Q: The target is a DUF2399 domain-containing protein from Bacillaceae, and the binder is an 88-residue minibinder.

Target sequence: MDMLVKEGCTLYYSGDLDPEGISMAERLLHRYPGQAKLWKMDIESYYKSISDVELTDERLSKLESITTPELQPVVEEMKKKKRAGYQEALV

Starting binder: HNFFFLIAEFRRKSGKIGYVRATFDSEAELGPNYLLLEGEDEKNRSISREFDLDRDREKILAFLSELFPSPALARRYFNLLKDIRDLQ

In silico complex, binder last:
Amino acid sequence: MDMLVKEGCTLYYSGDLDPEGISMAERLLHRYPGQAKLWKMDIESYYKSISDVELTDERLSKLESITTPELQPVVEEMKKKKRAGYQEALV
Amino acid sequence: HNFFFLIAEFRRKSGKIGYVRATFDSEAELGPNYLLLEGEDEKNRSISREFDLDRDREKILAFLSELFPSPALARRYFNLLKDIRDLQ
């Protein structure tokens, strides 16, 4: 990881806006601190990608462990809407 | 649906911005081993190919070497892709 950054590579991560995708984003940021940036995982992207797929309380409970500040706006809105967003809107 | 991207952006000697996009889709038939790589080579040609992360090591490295400015960066990115698969 450090070699890529030292050689001038910027790394971006984007995943599905559901509890599992948010958890993966946080794990990536913790695994590679200061090296990867989130992309299209903001609240505007959530609204653009939101679906009619309803999230179970079990899946929503995964959001309680998320501490990354950048992810909190989507986490809070997802708790209210109880709906997943899908990154297929990028394709 | 566990669909996500990892994008590497870098400056080429020409001054243009190069990129490699890796796409994972754990709902694909190959599961966490599914990999789609996309980017532009040194001649600005768009190239894209699907791979099996477990079986296609040499093919993936060859493909990445056409996109990255050096083989060392291509190998580093490949190792990162495997690490990300294992985080899933």

Where do they meet?

A: The site is a strand edge and its neighboring helices. The binder's first strand pairs with the backbone of target Thr10, Tyr12, Ser14 and Asp16, while its second helix lies against target residues including Leu4, Met24 and Leu28. All structures and outcomes here are computed, and no binder has been made or measured.

Q: Binder Asp83 forms a salt bridge with target Arg31 and a hydrogen bond with Tyr32, while binder Gln88 grazes target Met24. What does Asp83→Asn + Gln88→Met do?

A: The design ranks level with the start. Asn83 keeps the hydrogen bond but loses the salt bridge, and Met88 rests against Met24. The effects may cancel, or both may be small.

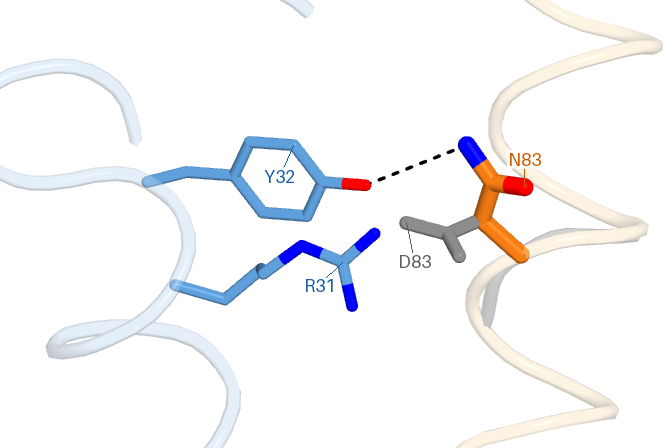
Asp83→Asn is shown near target Arg31 and Tyr32, with the old side chain gray, the new one orange and target residues blue. Here and below, any dashes link polar atoms that lie close in one sampled model; the description keeps to bonds found in a majority of the models.

Q: Ala72, in the binder's second helix, only brushes target Met3. What about Ala72→Arg?

A: Predicted affinity holds steady. Arginine packs against Met3, but the binder loses contact with target Met1 and its salt bridge to Arg31, perhaps offsetting the gain.

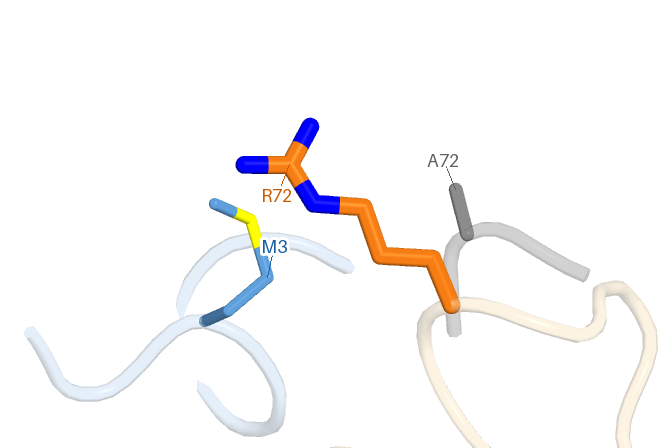
Ala72→Arg is shown beside target Met3.

Q: Binder His1, in a loop, hydrogen-bonds to target Asp16 and Glu88 and leans on Tyr86. How does His1→Asn fare?

A: It ranks about the same. Asn1 loses those bonds and just skims target Tyr13, Gly21 and Met24, suggesting that the histidine's contacts count for little.

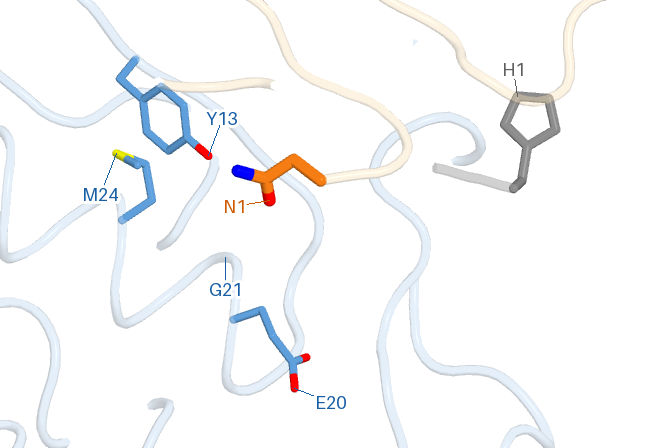
His1→Asn is shown near target Tyr13, Glu20, Gly21 and Met24, with the old binder laid onto the new pose.

Q: In the second helix, binder Leu80 touches target Met1, Leu11 and Tyr32. What follows from Leu80→Phe?

A: Predicted affinity falls. The ring keeps Leu11 and Tyr32 but loses Met1, and binder Leu73 loses target Met3. The extra bulk may unsettle the helix's fit in this sequence.

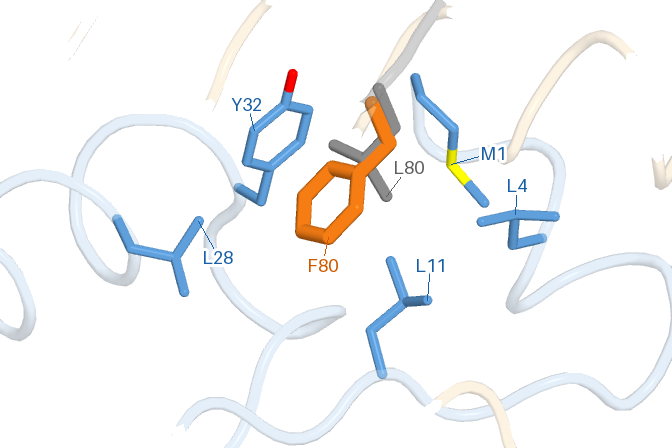
Leu80→Phe is shown among target Met1, Leu4, Leu11, Leu28 and Tyr32.

Q: And Phe10→His, where the binder's first strand rests on target Cys9?

A: The ranking hardly moves. His10 makes only glancing contact with target Gly8 and Cys9, so the phenylalanine's packing seems dispensable.

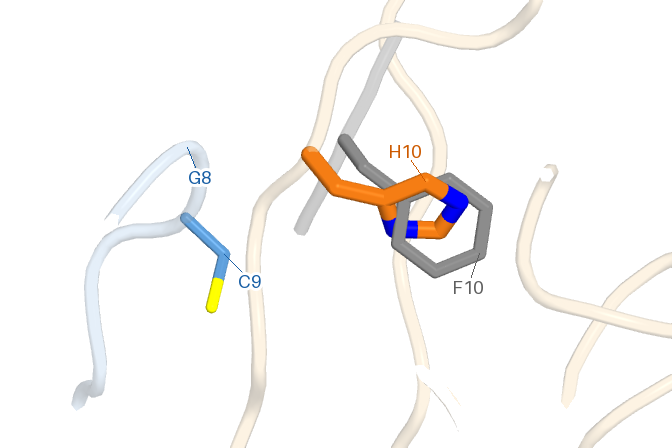
Phe10→His is shown beside target Gly8 and Cys9.

Q: Binder Leu73 sits in the second helix against target Met3, Leu4 and Glu7. What does Leu73→Met do?

A: It is expected neither to help nor to hurt. Methionine loses Met3 but retains Leu4 and Glu7, probably serving as a similar nonpolar filler.

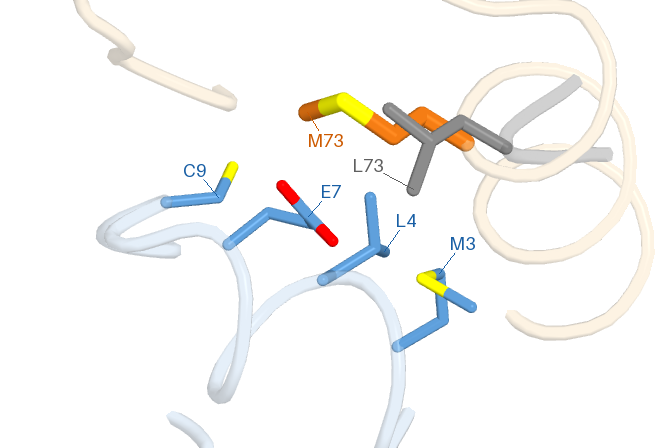
Leu73→Met is shown with target Met3, Leu4, Glu7 and Cys9.

Q: Leu6, on the binder's pairing strand, scarcely reaches target Tyr12. How about Leu6→Tyr?

A: That design ranks lower. Tyrosine packs against target Leu11, Tyr12 and Tyr13, but binder Leu73 loses target Leu4. Making room for the ring may cost more than its contacts return.

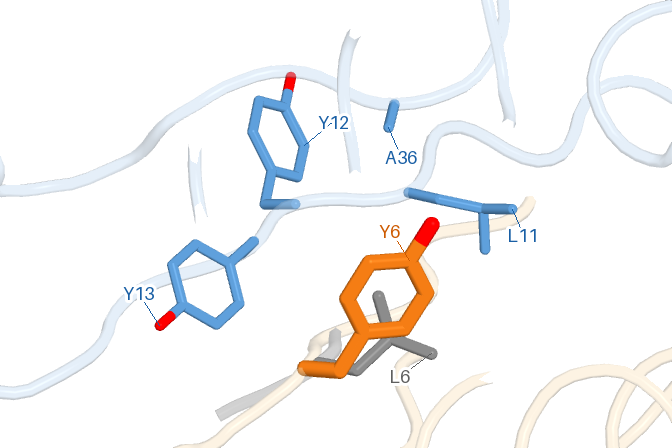
Leu6→Tyr is shown with target Leu11, Tyr12, Tyr13 and Ala36.

Q: Binder Ile7 pairs with target Tyr12's backbone and touches Trp39, while Ile84, in the binder's second helix, meets target Leu28. What about Ile7→Trp + Ile84→Phe?

A: Together they are expected to hurt. Trp7 keeps the old contacts and adds packing against Tyr12, while Phe84 also reaches target Tyr13 and Met24. Crowding is possible, but neither change can be singled out.

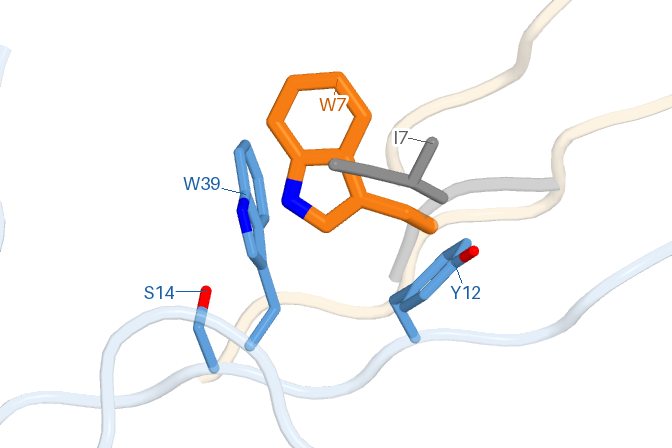
Ile7→Trp is shown near target Tyr12, Ser14 and Trp39.

Q: What happens with Phe10→His + Leu80→Phe, altering both the strand contact with target Cys9 and the helix contact with target Met1, Leu11 and Tyr32?

A: Predicted affinity stays near that of the start. His10 touches Cys9, and Phe80 again meets Leu11 and Tyr32. The contacts do not explain why Phe80 is tolerated here but not alone, so bulk cannot be the whole story.

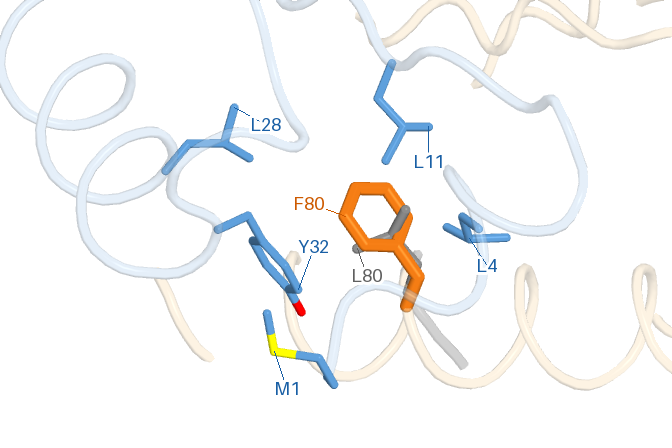
Leu80→Phe is shown with target Met1, Leu4, Leu11, Leu28 and Tyr32.

Q: And Phe10→His + Leu73→Lys, at the binder positions touching target Cys9 and target Met3, Leu4 and Glu7, respectively?

A: The rank is essentially unchanged. His10 has no lasting target contact, and Lys73 trades packing for a salt bridge with Glu7, which may compensate.

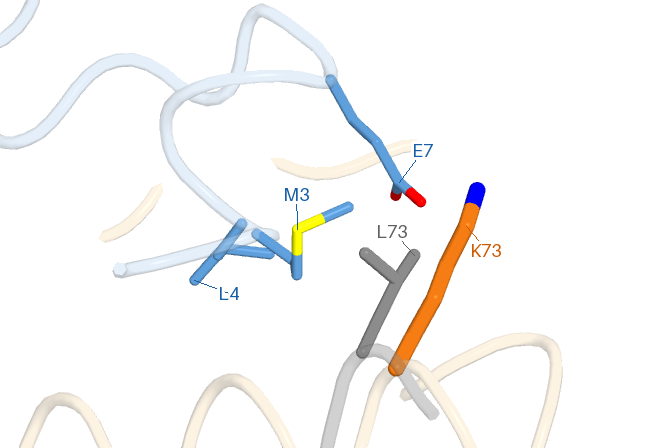
Leu73→Lys is shown beside target Met3, Leu4 and Glu7.

Q: Binder Asn2, in the opening loop, lightly contacts target Asp16. What does Asn2→Arg bring?

A: No clear shift in predicted affinity. Arg2 forms salt bridges with target Asp16 and Asp18 but also approaches target Arg59, whose positive charge may cancel the benefit. The start remains the best design so far.

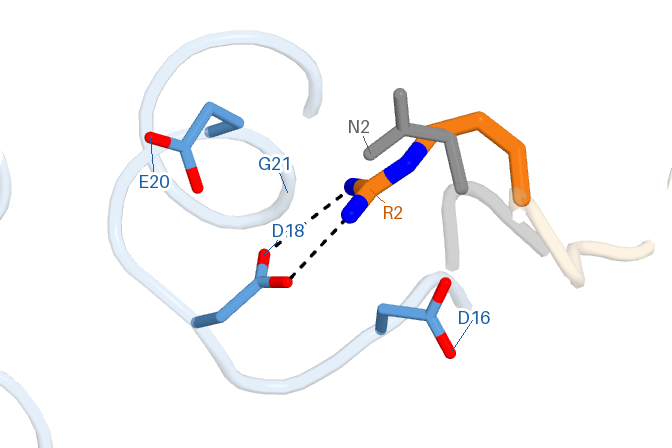
Asn2→Arg is shown near target Asp16, Asp18, Glu20 and Gly21.

Q: How does Asp83→Tyr fare, replacing the binder's helix residue that bonds to target Arg31 and Tyr32?

A: Predicted affinity rises, making this the best design so far. Tyr83 gives up those polar links and lies against target Arg27. A broad ring may suit arginine's long side chain, offering packing that aspartate and asparagine cannot. Tyr83 carries forward.

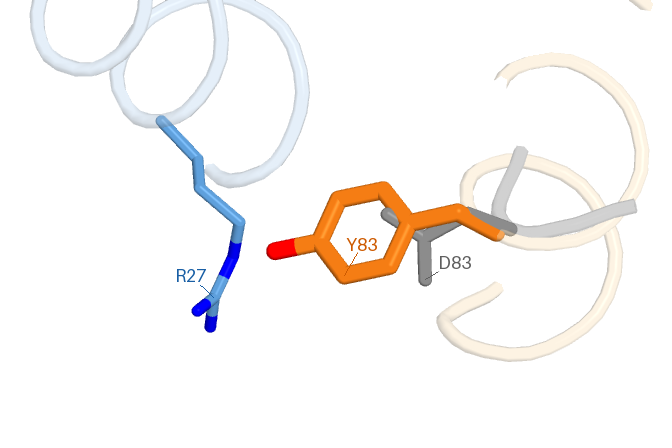
Asp83→Tyr is shown beside target Arg27, with the old binder laid onto the new pose.

Q: In that design, binder Phe5 pairs with target Ser14's backbone and packs against Ser14 and Trp39. Binder Leu87, at the helix end, touches target Met24 and Arg27. What about Phe5→Val + Leu87→Asn?

A: The design ranks higher, and both changes are kept. Val5 retains the pairing and Trp39, Asn87 has a backbone hydrogen bond with Arg27, and binder Tyr83 now reaches Met24. Valine's preference for strands may contribute, though the two effects cannot be separated.

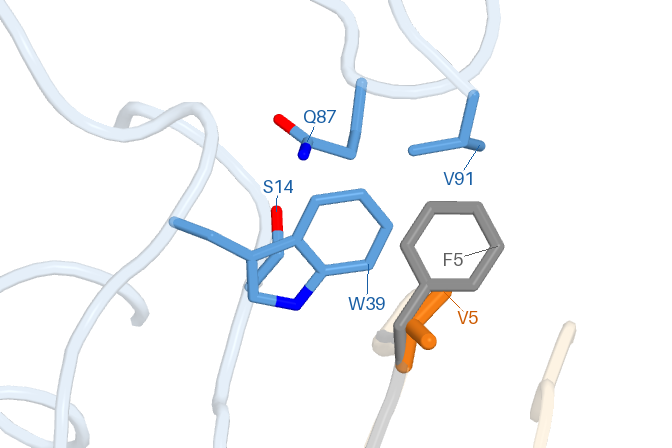
Phe5→Val is shown with target Ser14, Trp39, Gln87 and Val91.

Q: With binder Asn87 making that backbone bond to target Arg27, what does Asn87→Met do?

A: It ranks alongside the best design so far, so asparagine stays. Met87 only grazes target Met24 and Arg27, suggesting that this side chain carries little of the interface.

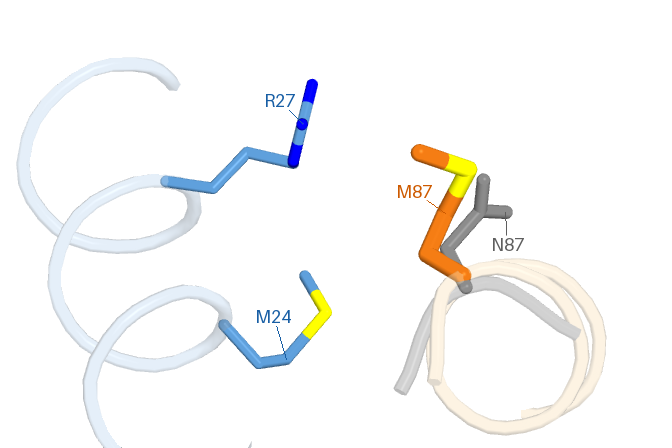
Asn87→Met is shown near target Met24 and Arg27.

Q: Binder Glu27 sits in a loop with no steady hold on the target. Does Glu27→Asp matter?

A: Predicted affinity is much the same. Aspartate also makes no lasting contact and keeps the charge, so the target probably sees little difference.

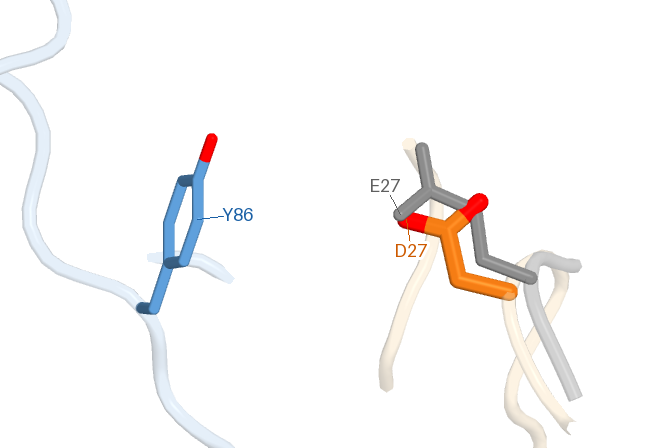
Glu27→Asp is shown with target Tyr86.

Q: Neither Lys43, in a binder loop, nor Phe63, in its first helix, consistently touches the target. What about Lys43→Asn + Phe63→Tyr?

A: The design ranks about level. Both new residues remain off the interface, which likely explains the tie.

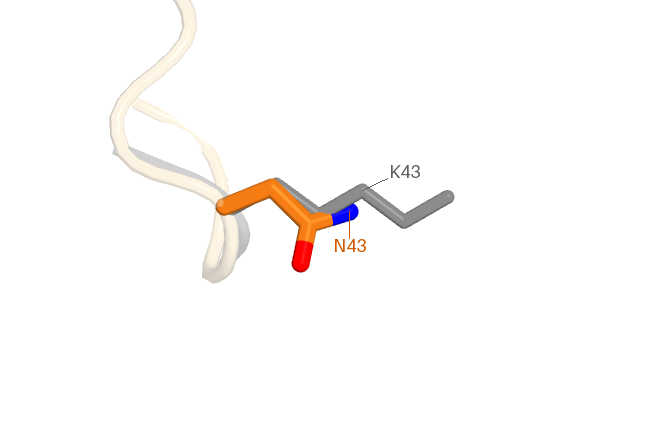
Lys43→Asn is shown with no target residue close enough to draw.

Q: Ala8, on the binder's pairing strand, brushes target Thr10 and Leu11, and binder Leu73 still meets target Met3, Leu4 and Glu7. How does Ala8→Gln + Leu73→Lys fare?

A: Predicted affinity falls sharply, and the binder takes a different pose. Gln8 hydrogen-bonds to Glu7's backbone and touches target Cys9, while Lys73 forms a salt bridge with Glu7. Because Lys73 is tolerated in an earlier design, suspicion falls on the larger residue at position 8. The backgrounds differ, however, and Gln8 never appears alone.

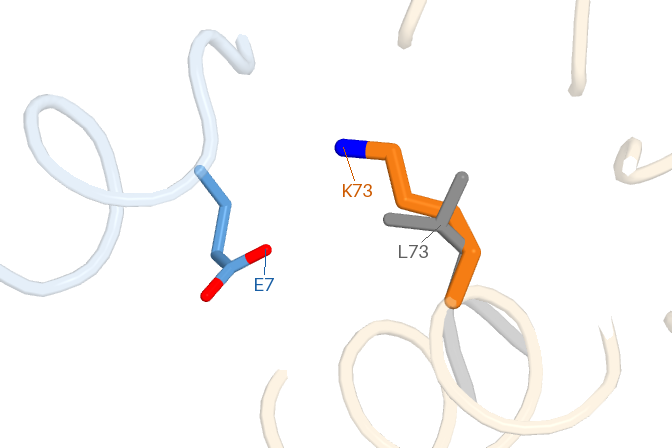
Leu73→Lys is shown beside target Glu7, with the old binder laid onto the new pose.

Q: Binder Arg76, in the second helix, lies against target Met3 and Leu4. What does Arg76→Ser do?

A: It is expected to help, and it is kept. Serine retains both contacts and adds a hydrogen bond to Met3's backbone, while binder Leu80 now reaches Leu4. The shorter side chain may let the helices settle together.

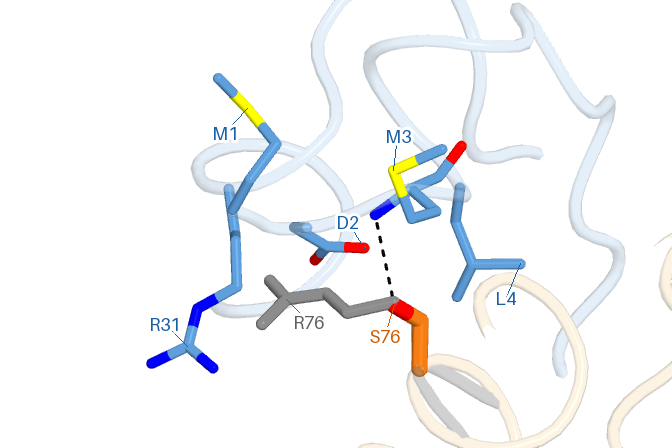
Arg76→Ser is shown with target Met1, Asp2, Met3, Leu4 and Arg31.

Q: Which design ranks highest overall?

A: The one carrying Phe5→Val + Arg76→Ser + Asp83→Tyr + Leu87→Asn. It ranks far above the start, and its interface is predicted with confidence.

Its sequence: HNFFVLIAEFRRKSGKIGYVRATFDSEAELGPNYLLLEGEDEKNRSISREFDLDRDREKILAFLSELFPSPALARSYFNLLKYIRDNQ

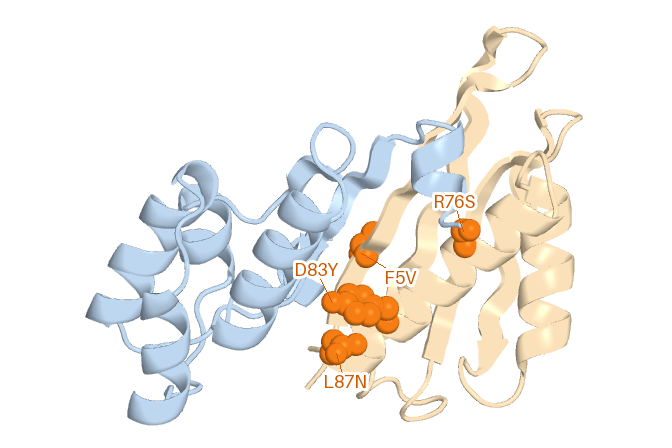
The whole final complex is shown with the target pale blue, the binder pale orange and the side chains that differ from the start as orange spheres.

Q: What does this target want from a binder?

A: The predictions favor a paired strand beside a closely fitted helix. Binder Phe3, Val5, Ile7 and Glu9 make backbone hydrogen bonds with target Asp16, Ser14, Tyr12 and Thr10, respectively, and the branched side chains at 5 and 7 rest on target Trp39.

Along the binder's helix, they favor small, polar Ser76 by target Met3, and aromatic Tyr83, which in the final model packs against and hydrogen-bonds to target Arg27 and Arg31. Medium nonpolar residues suit binder positions 73 and 80, near target Leu4, and 84, against target Tyr13, Met24 and Leu28. Binder positions 1, 2, 10, 73 and 87 tolerate some variation, and added salt bridges bring no clear predicted gain.

The predictions argue against tyrosine at binder position 6 and, less consistently, phenylalanine at 80. They also disfavor Trp7 with Phe84, and especially Gln8 with Lys73. At these positions, fit appears to matter more than the extra contacts a larger side chain can make.